Engineer: The target is a type IV Mrr restriction endonuclease domain-containing protein from an unclassified Candidatus Bathyarchaeota, possibly just one domain of it. The starting design is a 90-residue minibinder.

Target: MRPTGGQGIRHTLYELVSTYFRQRGYQIEEDPLLEGNSGIPHKFHLLIKKGNQQHLVKVLDWKRTVGVNMVINMDRASADVGFHNPIMTSEKFSGHAKAYANRRGVKLLTKLEIIRGLG

Starting binder: MSSARRRRRRRLFARMIRYYLDYLRDLMREFGMPDEDFDEDAEELRRKVMREARGGDPEDFVERAQDLFNDFAYEVVQRHLRRKRRRRRQ

Backbone model:
Amino acid sequence: MRPTGGQGIRHTLYELVSTYFRQRGYQIEEDPLLEGNSGIPHKFHLLIKKGNQQHLVKVLDWKRTVGVNMVINMDRASADVGFHNPIMTSEKFSGHAKAYANRRGVKLLTKLEIIRGLG
Amino acid sequence: MSSARRRRRRRLFARMIRYYLDYLRDLMREFGMPDEDFDEDAEELRRKVMREARGGDPEDFVERAQDLFNDFAYEVVQRHLRRKRRRRRQ
């Protein structure tokens, strides 16, 4: 959502993340709805593809710190639809979230890392 | 709504409840919560999900269930941490 009035134009985190992965040669499917092995559907923000690599991406465009519960949720949802090494992006992640993500192979990217990677 | 559609919806809800109970168990173990606490919290989650399942489309239910579970998971963790602090003070 863009601000209105006297504020300058800002790119949403979703737009920044999309640009970040396109610049790195990924093809992007937006808003995938995938049926899991559990028989339940899962929604994600992006499915990025490059060669044999396929990663689901969740974009949390909010100011609060992302806790481990959200990372566990993403890890399980990605596994349920048969993908590995899911990616989460947000402003910041808790220490517990980072530790869990490292153990499980969930890649966490902060908004700052995304912006620096764009140039 | 046809009876076939109602049966498919009920099966979806049952699968979603099972899925989210497994997630709850993983979360509780990540915080080192006793297995004895799981049955009570699982029953509470089941009741909350069943109330949400009575209305709305299945696609809308997926998003609502994700939100409901994230809120519930946070509350379970907070209750556990509060309980742990009280035991230490006694």
């Amino acid at each position: 959502m863009r601000p209105t009035g006297g504020q300058g134009i800002r790119h949403t985190l979703y737009e920044l993340v999309s640009t970040y992965f396109r610049q790195r040669g990924y093809q992007i499917e937006e808003d995938p709805l995938l049926e899991g092995n559990s028989g339940i559907p899962h929604k994600f923000h992006l499915l990025i593809k490059k060669g044999n690599q396929q990663h689901l991406v969740k974009v949390l465009d909010w100011k609060r710190t992302v806790g481990v519960n959200m990372v566990i949720n993403m890890d399980r949802a990605s596994a349920d639809v048969g993908f590995h090494n899911p990616i989460m992006t947000s402003e910041k992640f808790s220490g517990h979230a980072k530790a869990y993500a490292n153990r499980r192979g969930v890649k966490l990217l902060t908004k700052l890392e995304i912006i620096r990677g764009l140039g | 709504m046809s009876s076939a559609r109602r049966r498919r919806r009920r099966r979806l809800f049952a699968r979603m409840i099972r899925y989210y109970l497994d997630y709850l168990r993983d979360l509780m173990r990540e915080f080192g919560m006793p297995d004895e606490d799981f049955d009570e919290d699982a029953e509470e989650l089941r009741r909350k999900v069943m109330r949400e399942a009575r209305g709305g489309d299945p696609e809308d239910f997926v998003e609502r269930a994700q939100d409901l579970f994230n809120d519930f998971a946070y509350e379970v963790v907070q209750r556990h941490l509060r309980r742990k602090r009280r035991r230490r003070r006694q």

Where do they meet?

Analyst: The binder's first and third helices cover a target strand around Ile40 to Lys43 and a helical face that includes Asn69, Ile72, Arg76, His96 and Arg103. All structures and binding changes here are computed predictions, not experimental observations.

Engineer: Each mutation is in the binder and is compared with the reference, the best design so far. What does Tyr19→Phe do?

Analyst: Predicted affinity falls sharply. The new ring still lies against the target's Ile40, His42 and Asp80, but without a hydroxyl it cannot hydrogen-bond to the Ala77 backbone. The binder's Glu30 also loses hold of the target's Ile72 and His96.

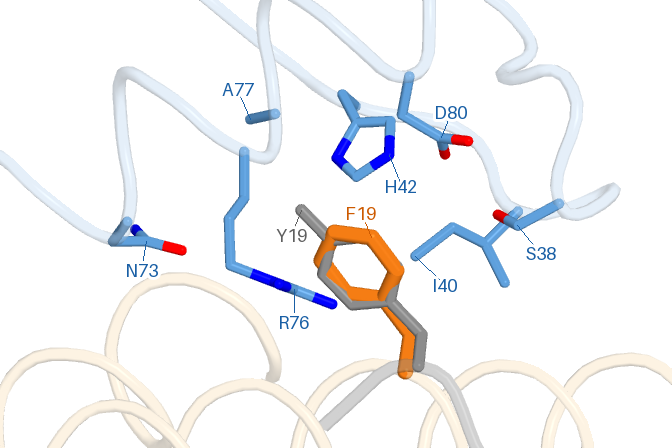
Tyr19→Phe near target Ile40, His42, Ala77 and Asp80, with the old side chain gray, the new one orange and target residues blue. Dashes in these pictures mark polar contacts in a single prediction; some don't hold up in repeat predictions, and the text doesn't count them.

Engineer: And Glu59→Arg?

Analyst: Predicted affinity is essentially unchanged. Neither side chain makes lasting contact with the target, which may be why reversing the charge matters so little.

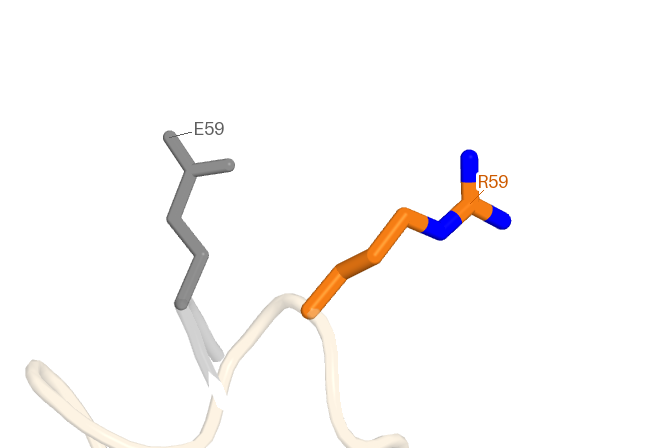
Glu59→Arg, with the old binder overlaid on the new pose and no target residue close enough to draw.

Engineer: What about Glu59→Asp?

Analyst: That variant is a poorer predicted binder. Aspartate makes no stable contact either, though the binder's Leu12 leaves the target's Ile40. The contacts offer no clear cause; aspartate's weaker preference for helices might contribute.

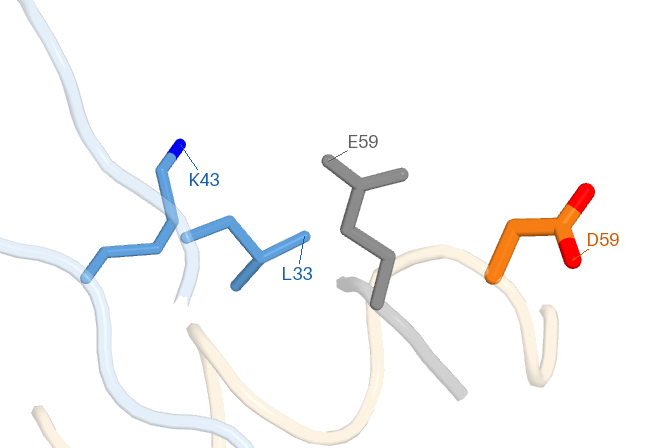
Glu59→Asp with target Leu33 and Lys43.

Engineer: How does Glu30→Thr fare?

Analyst: Predicted affinity decreases. Glutamate rests against the target's Ile72, His96 and Tyr100, hydrogen-bonds to His96 and forms a salt bridge with Arg103. Short, neutral threonine keeps none of this, and the binder's Tyr19 loses its bond to the target's Ala77.

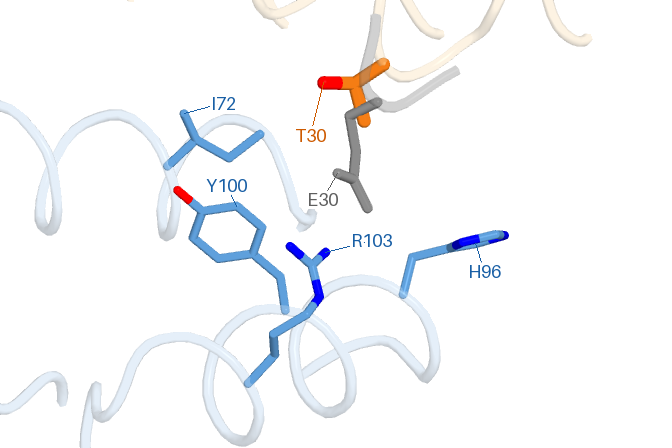
Glu30→Thr with target Ile72, His96, Tyr100 and Arg103.

Engineer: And Glu30→Asp?

Analyst: Predicted affinity falls here too. The charge remains, yet the same contacts disappear. Aspartate is one carbon shorter, so its carboxylate probably cannot reach the target's His96 and Arg103.

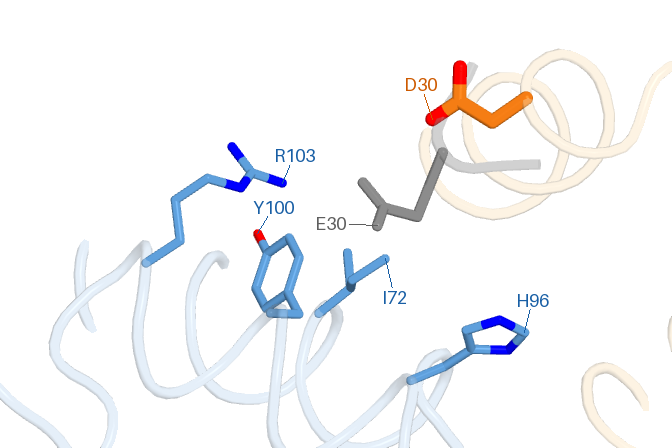
Glu30→Asp with target Ile72, His96, Tyr100 and Arg103.

Engineer: What happens with Met16→Phe?

Analyst: It is a better predicted binder and becomes the reference. Methionine touches only the target's Ile40, while phenylalanine also covers Pro41, and a broad nonpolar ring plausibly suits that hydrophobic pair. Elsewhere in the binder, Val62 gains contact with the target's Lys43, and Leu12 gives up Ile40.

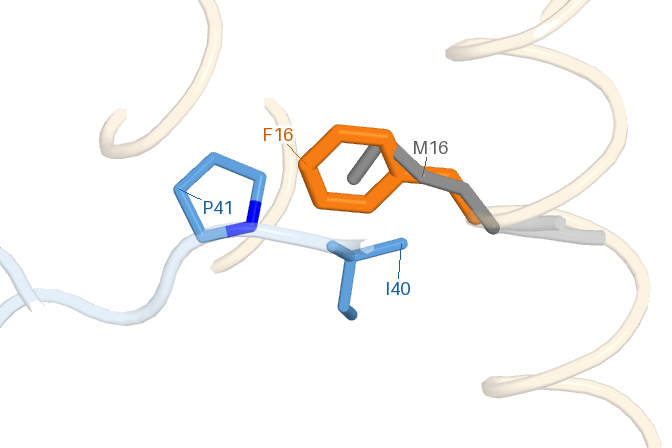
Met16→Phe with target Ile40 and Pro41.

Engineer: With Phe16 in place, what does Asn70→Thr do?

Analyst: Predicted affinity decreases steeply. In the reference, asparagine sits against the target's Met70 and hydrogen-bonds to Asn73. Threonine does neither, probably for lack of the amide and its reach. The binder's Phe16 also comes away from the target's Pro41.

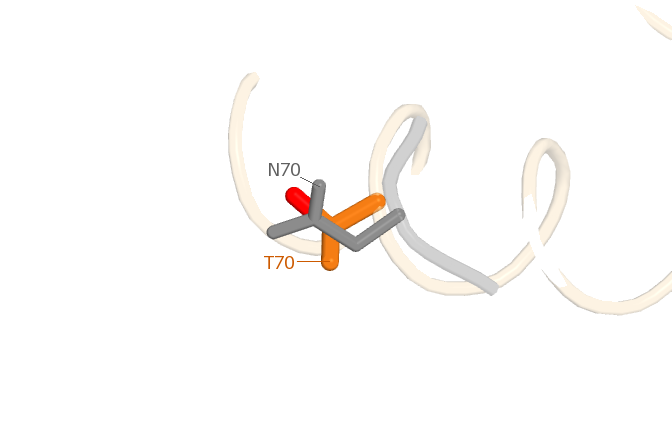
Asn70→Thr, with the old binder overlaid on the new pose and no target residue near enough to show.

Engineer: And Tyr19→Phe on this reference?

Analyst: Predicted affinity falls. The ring keeps its target neighbours, Ile40, His42, Arg76 and Asp80, and only the hydrogen bond to the Ala77 backbone goes. That points to the hydroxyl itself as valuable.

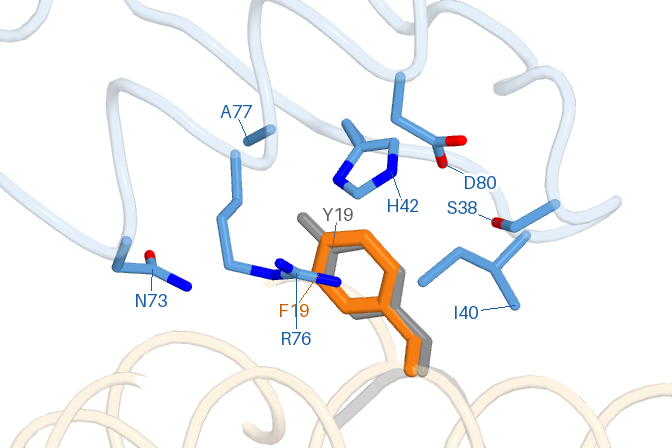
Tyr19→Phe in the Phe16 design, with target Ile40, His42, Arg76, Ala77 and Asp80.

Engineer: What comes of Glu63→Gln?

Analyst: The result is a poorer predicted binder. Glutamate forms a salt bridge with the target's Lys43, whereas glutamine, similar in size but neutral, only grazes it. The binder's Val62 loses Lys43 too. The charge seems to be what holds that lysine.

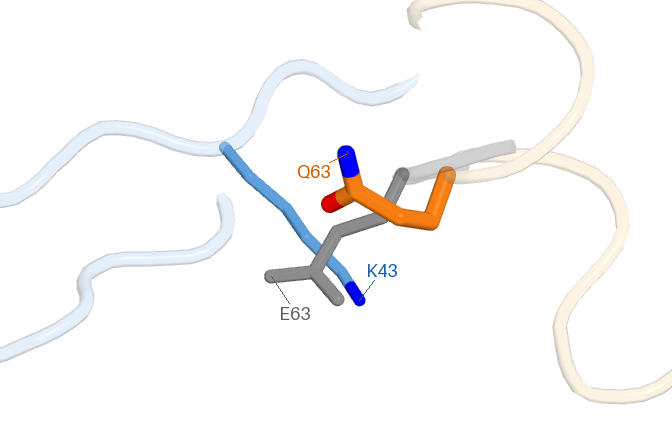
Glu63→Gln with target Lys43.

Engineer: How about Tyr19→Leu?

Analyst: Predicted affinity falls a long way, and the binder cannot be placed reliably on the target. Leucine lacks both the ring that lies against the target's Ile40 and His42 and the hydroxyl that reaches Ala77, which probably costs it the fit.

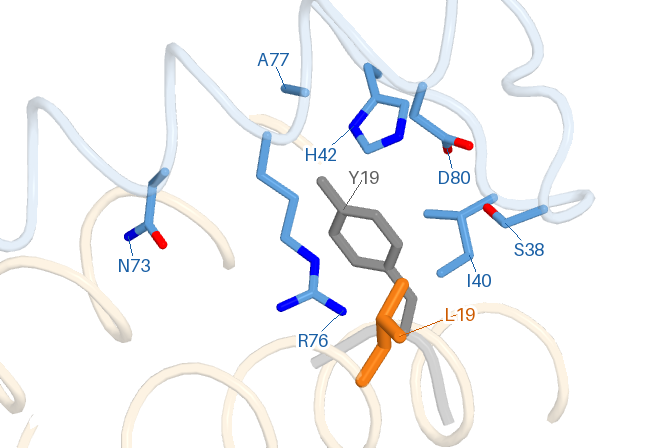
Tyr19→Leu with target Ile40, His42, Arg76, Ala77 and Asp80.

Engineer: And Glu63→Asp?

Analyst: Predicted affinity holds about level, so the reference stays. Aspartate keeps the salt bridge to the target's Lys43. Charge apparently matters more than length here, perhaps because a flexible lysine can adjust.

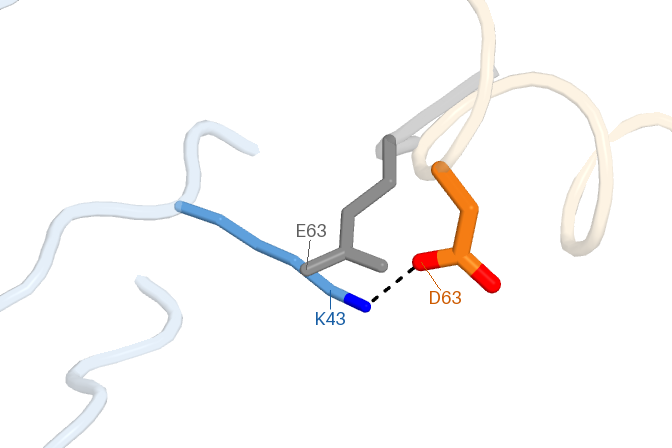
Glu63→Asp with target Lys43.

Engineer: What does Phe16→His give?

Analyst: A much poorer predicted binder, with no trustworthy bound arrangement. Histidine is aromatic but smaller and more polar, so it is presumably ill suited to covering the target's nonpolar Ile40 and Pro41.

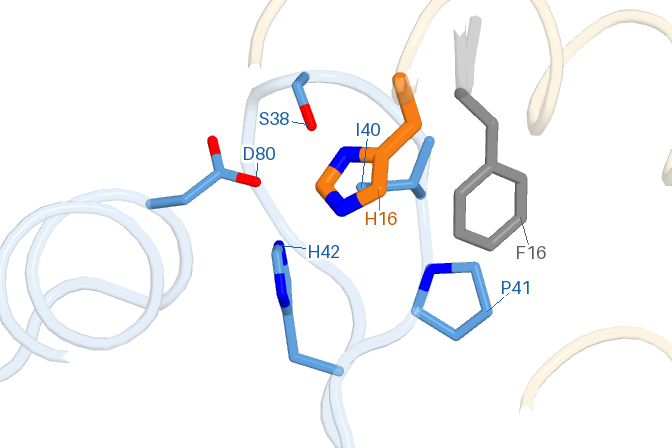
Phe16→His overlaid on the earlier design's pose, with target Ile40, Pro41 and His42.

Engineer: How does Glu30→Gln compare?

Analyst: Predicted affinity decreases. Glutamine has the length, but it merely brushes the target's Ile72 and makes no bond to His96 or Arg103. Taken with threonine and aspartate, this suggests the position needs both reach and negative charge.

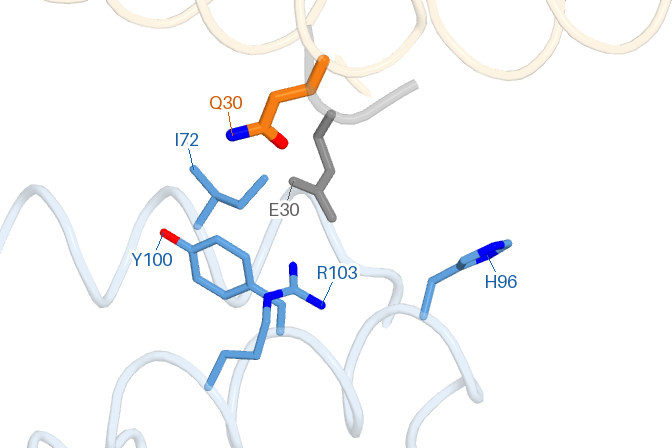
Glu30→Gln with target Ile72, His96, Tyr100 and Arg103.

Engineer: What about Leu27→Phe?

Analyst: Predicted affinity falls heavily. Leucine rests on the target's Asn69, while phenylalanine meets Val68, Ile72, His96 and Tyr100 instead. The binder shifts, and its Arg15, Phe16 and Tyr19 lose the target's Gly39, Pro41 and His42, respectively. The bulky ring seems to gain its contacts at the expense of those along the strand.

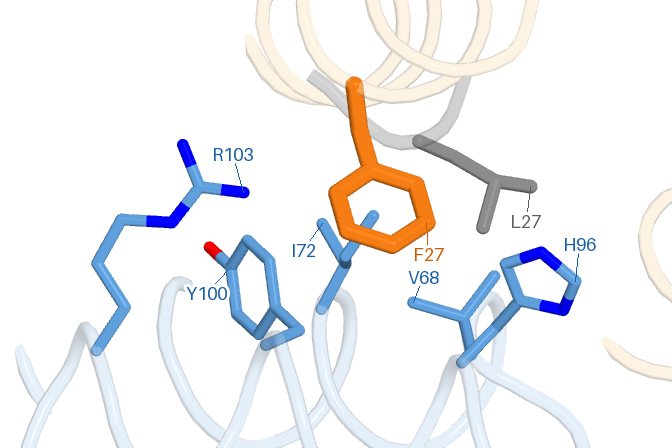
Leu27→Phe, with the old binder overlaid on the new pose, beside target Val68, Ile72, His96 and Tyr100.

Engineer: And Gln66→Asn?

Analyst: This is a far poorer predicted binder, and its placement becomes uncertain. In the reference, glutamine hydrogen-bonds to the backbone of the target's Lys43. The shorter amide may fall short of a backbone partner, which has little freedom to move toward it.

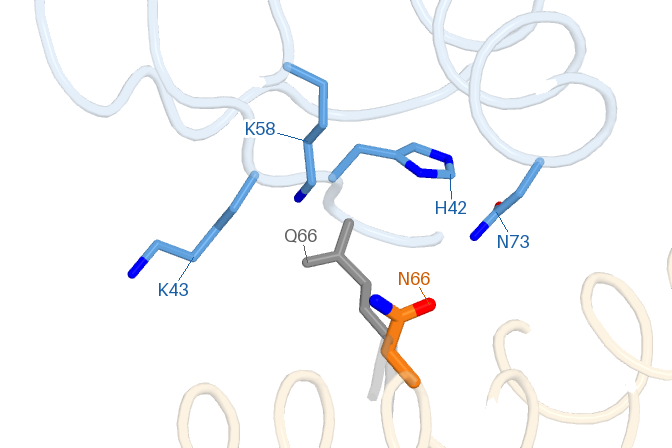
Gln66→Asn overlaid on the earlier design's pose, with target His42, Lys43, Lys58 and Asn73.

Engineer: What is the effect of Arg15→His?

Analyst: Predicted affinity decreases. Like arginine, histidine touches the target's Gly39, and it even adds a hydrogen bond to the Ser38 backbone. The binder's Val62 loses the target's Lys43, but the contacts do not clearly account for the outcome.

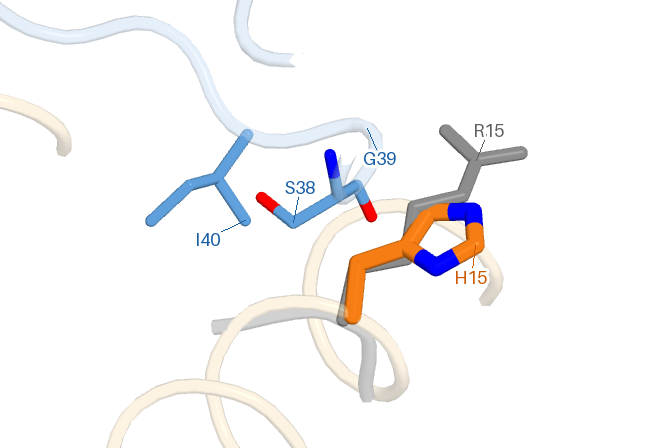
Arg15→His with target Ser38, Gly39 and Ile40.

Engineer: And Glu63→Pro?

Analyst: There is a large fall in predicted affinity. The salt bridge to the target's Lys43 goes, and distant contacts with its Gly39 and His96 go too. Proline lacks both the charge and a backbone NH, so it may also distort the binder's third helix.

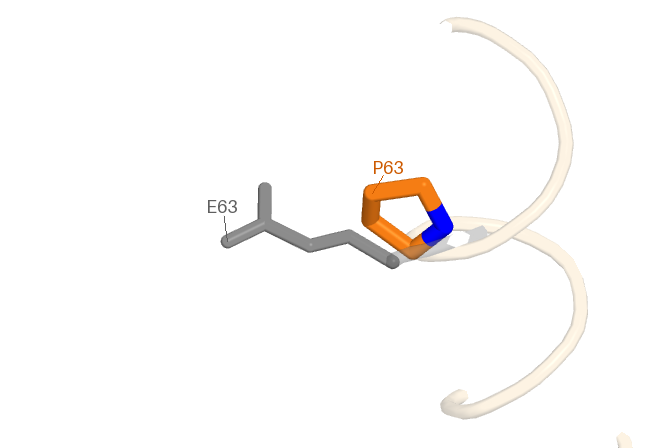
Glu63→Pro, with the old binder overlaid on the new pose and no target residue within drawing range.

Engineer: How does Leu27→Val fare?

Analyst: Predicted affinity rises, and this variant becomes the reference. Valine keeps leucine's contact with the target's Asn69 and adds Ile72. The binder's Glu30 now also touches the target's Val68, its Gln66 hydrogen-bonds to Lys58, and its Asn70 nestles against Asn73. A compact side chain may let the surfaces settle together, where phenylalanine displaces them.

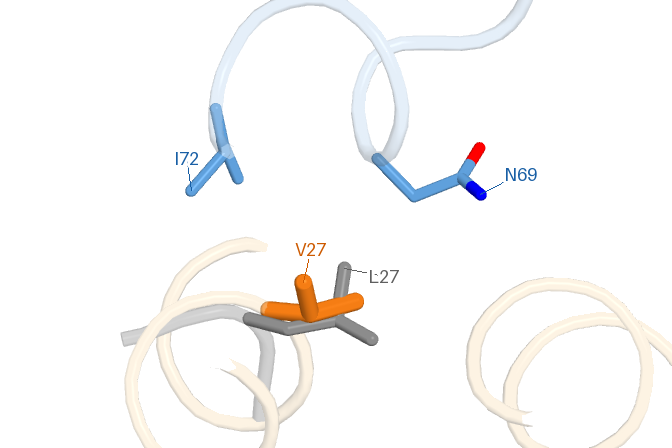
Leu27→Val with target Asn69 and Ile72.

Engineer: Which design is best overall?

Analyst: The one carrying Met16→Phe + Leu27→Val. It is a far better predicted binder than the start, with a confidently modelled interface.

Final binder: MSSARRRRRRRLFARFIRYYLDYLRDVMREFGMPDEDFDEDAEELRRKVMREARGGDPEDFVERAQDLFNDFAYEVVQRHLRRKRRRRRQ

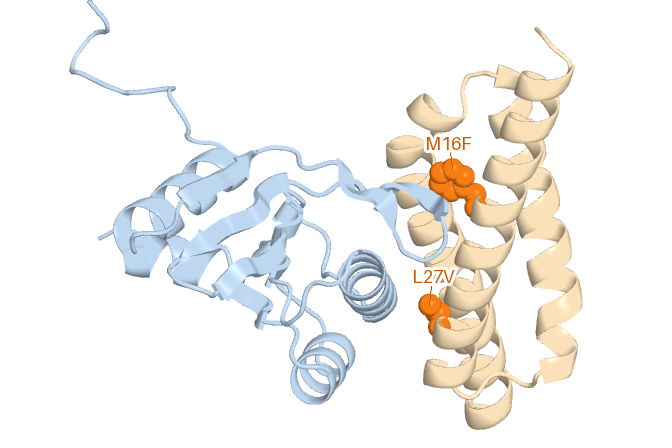
The final complex, with the target pale blue, the binder pale orange and the side chains that differ from the start as orange spheres.

Engineer: So what does this target want from a binder?

Analyst: On the first helix, the predictions favor a large nonpolar ring at 16 over the target's Ile40 and Pro41, and tyrosine at 19, whose hydroxyl can reach the Ala77 backbone. They favor a small hydrophobic residue at 27 against the target's Asn69 and Ile72, glutamate at 30 for His96 and Arg103, and arginine over histidine at 15. The binder's Tyr23, Asp26 and Phe31 also line the target's helical face, though no variant tests them.

On the third helix, they favor either acidic residue at 63 for the target's Lys43, glutamine at 66 for the Lys43 backbone and Lys58, and asparagine at 70 for Met70 and Asn73.

In the binder, they argue against a polar ring at 16, losing the hydroxyl at 19, bulk at 27, shortening 30, 66 or 70, removing the charge at 30 or 63, aspartate at 59, and proline at 63.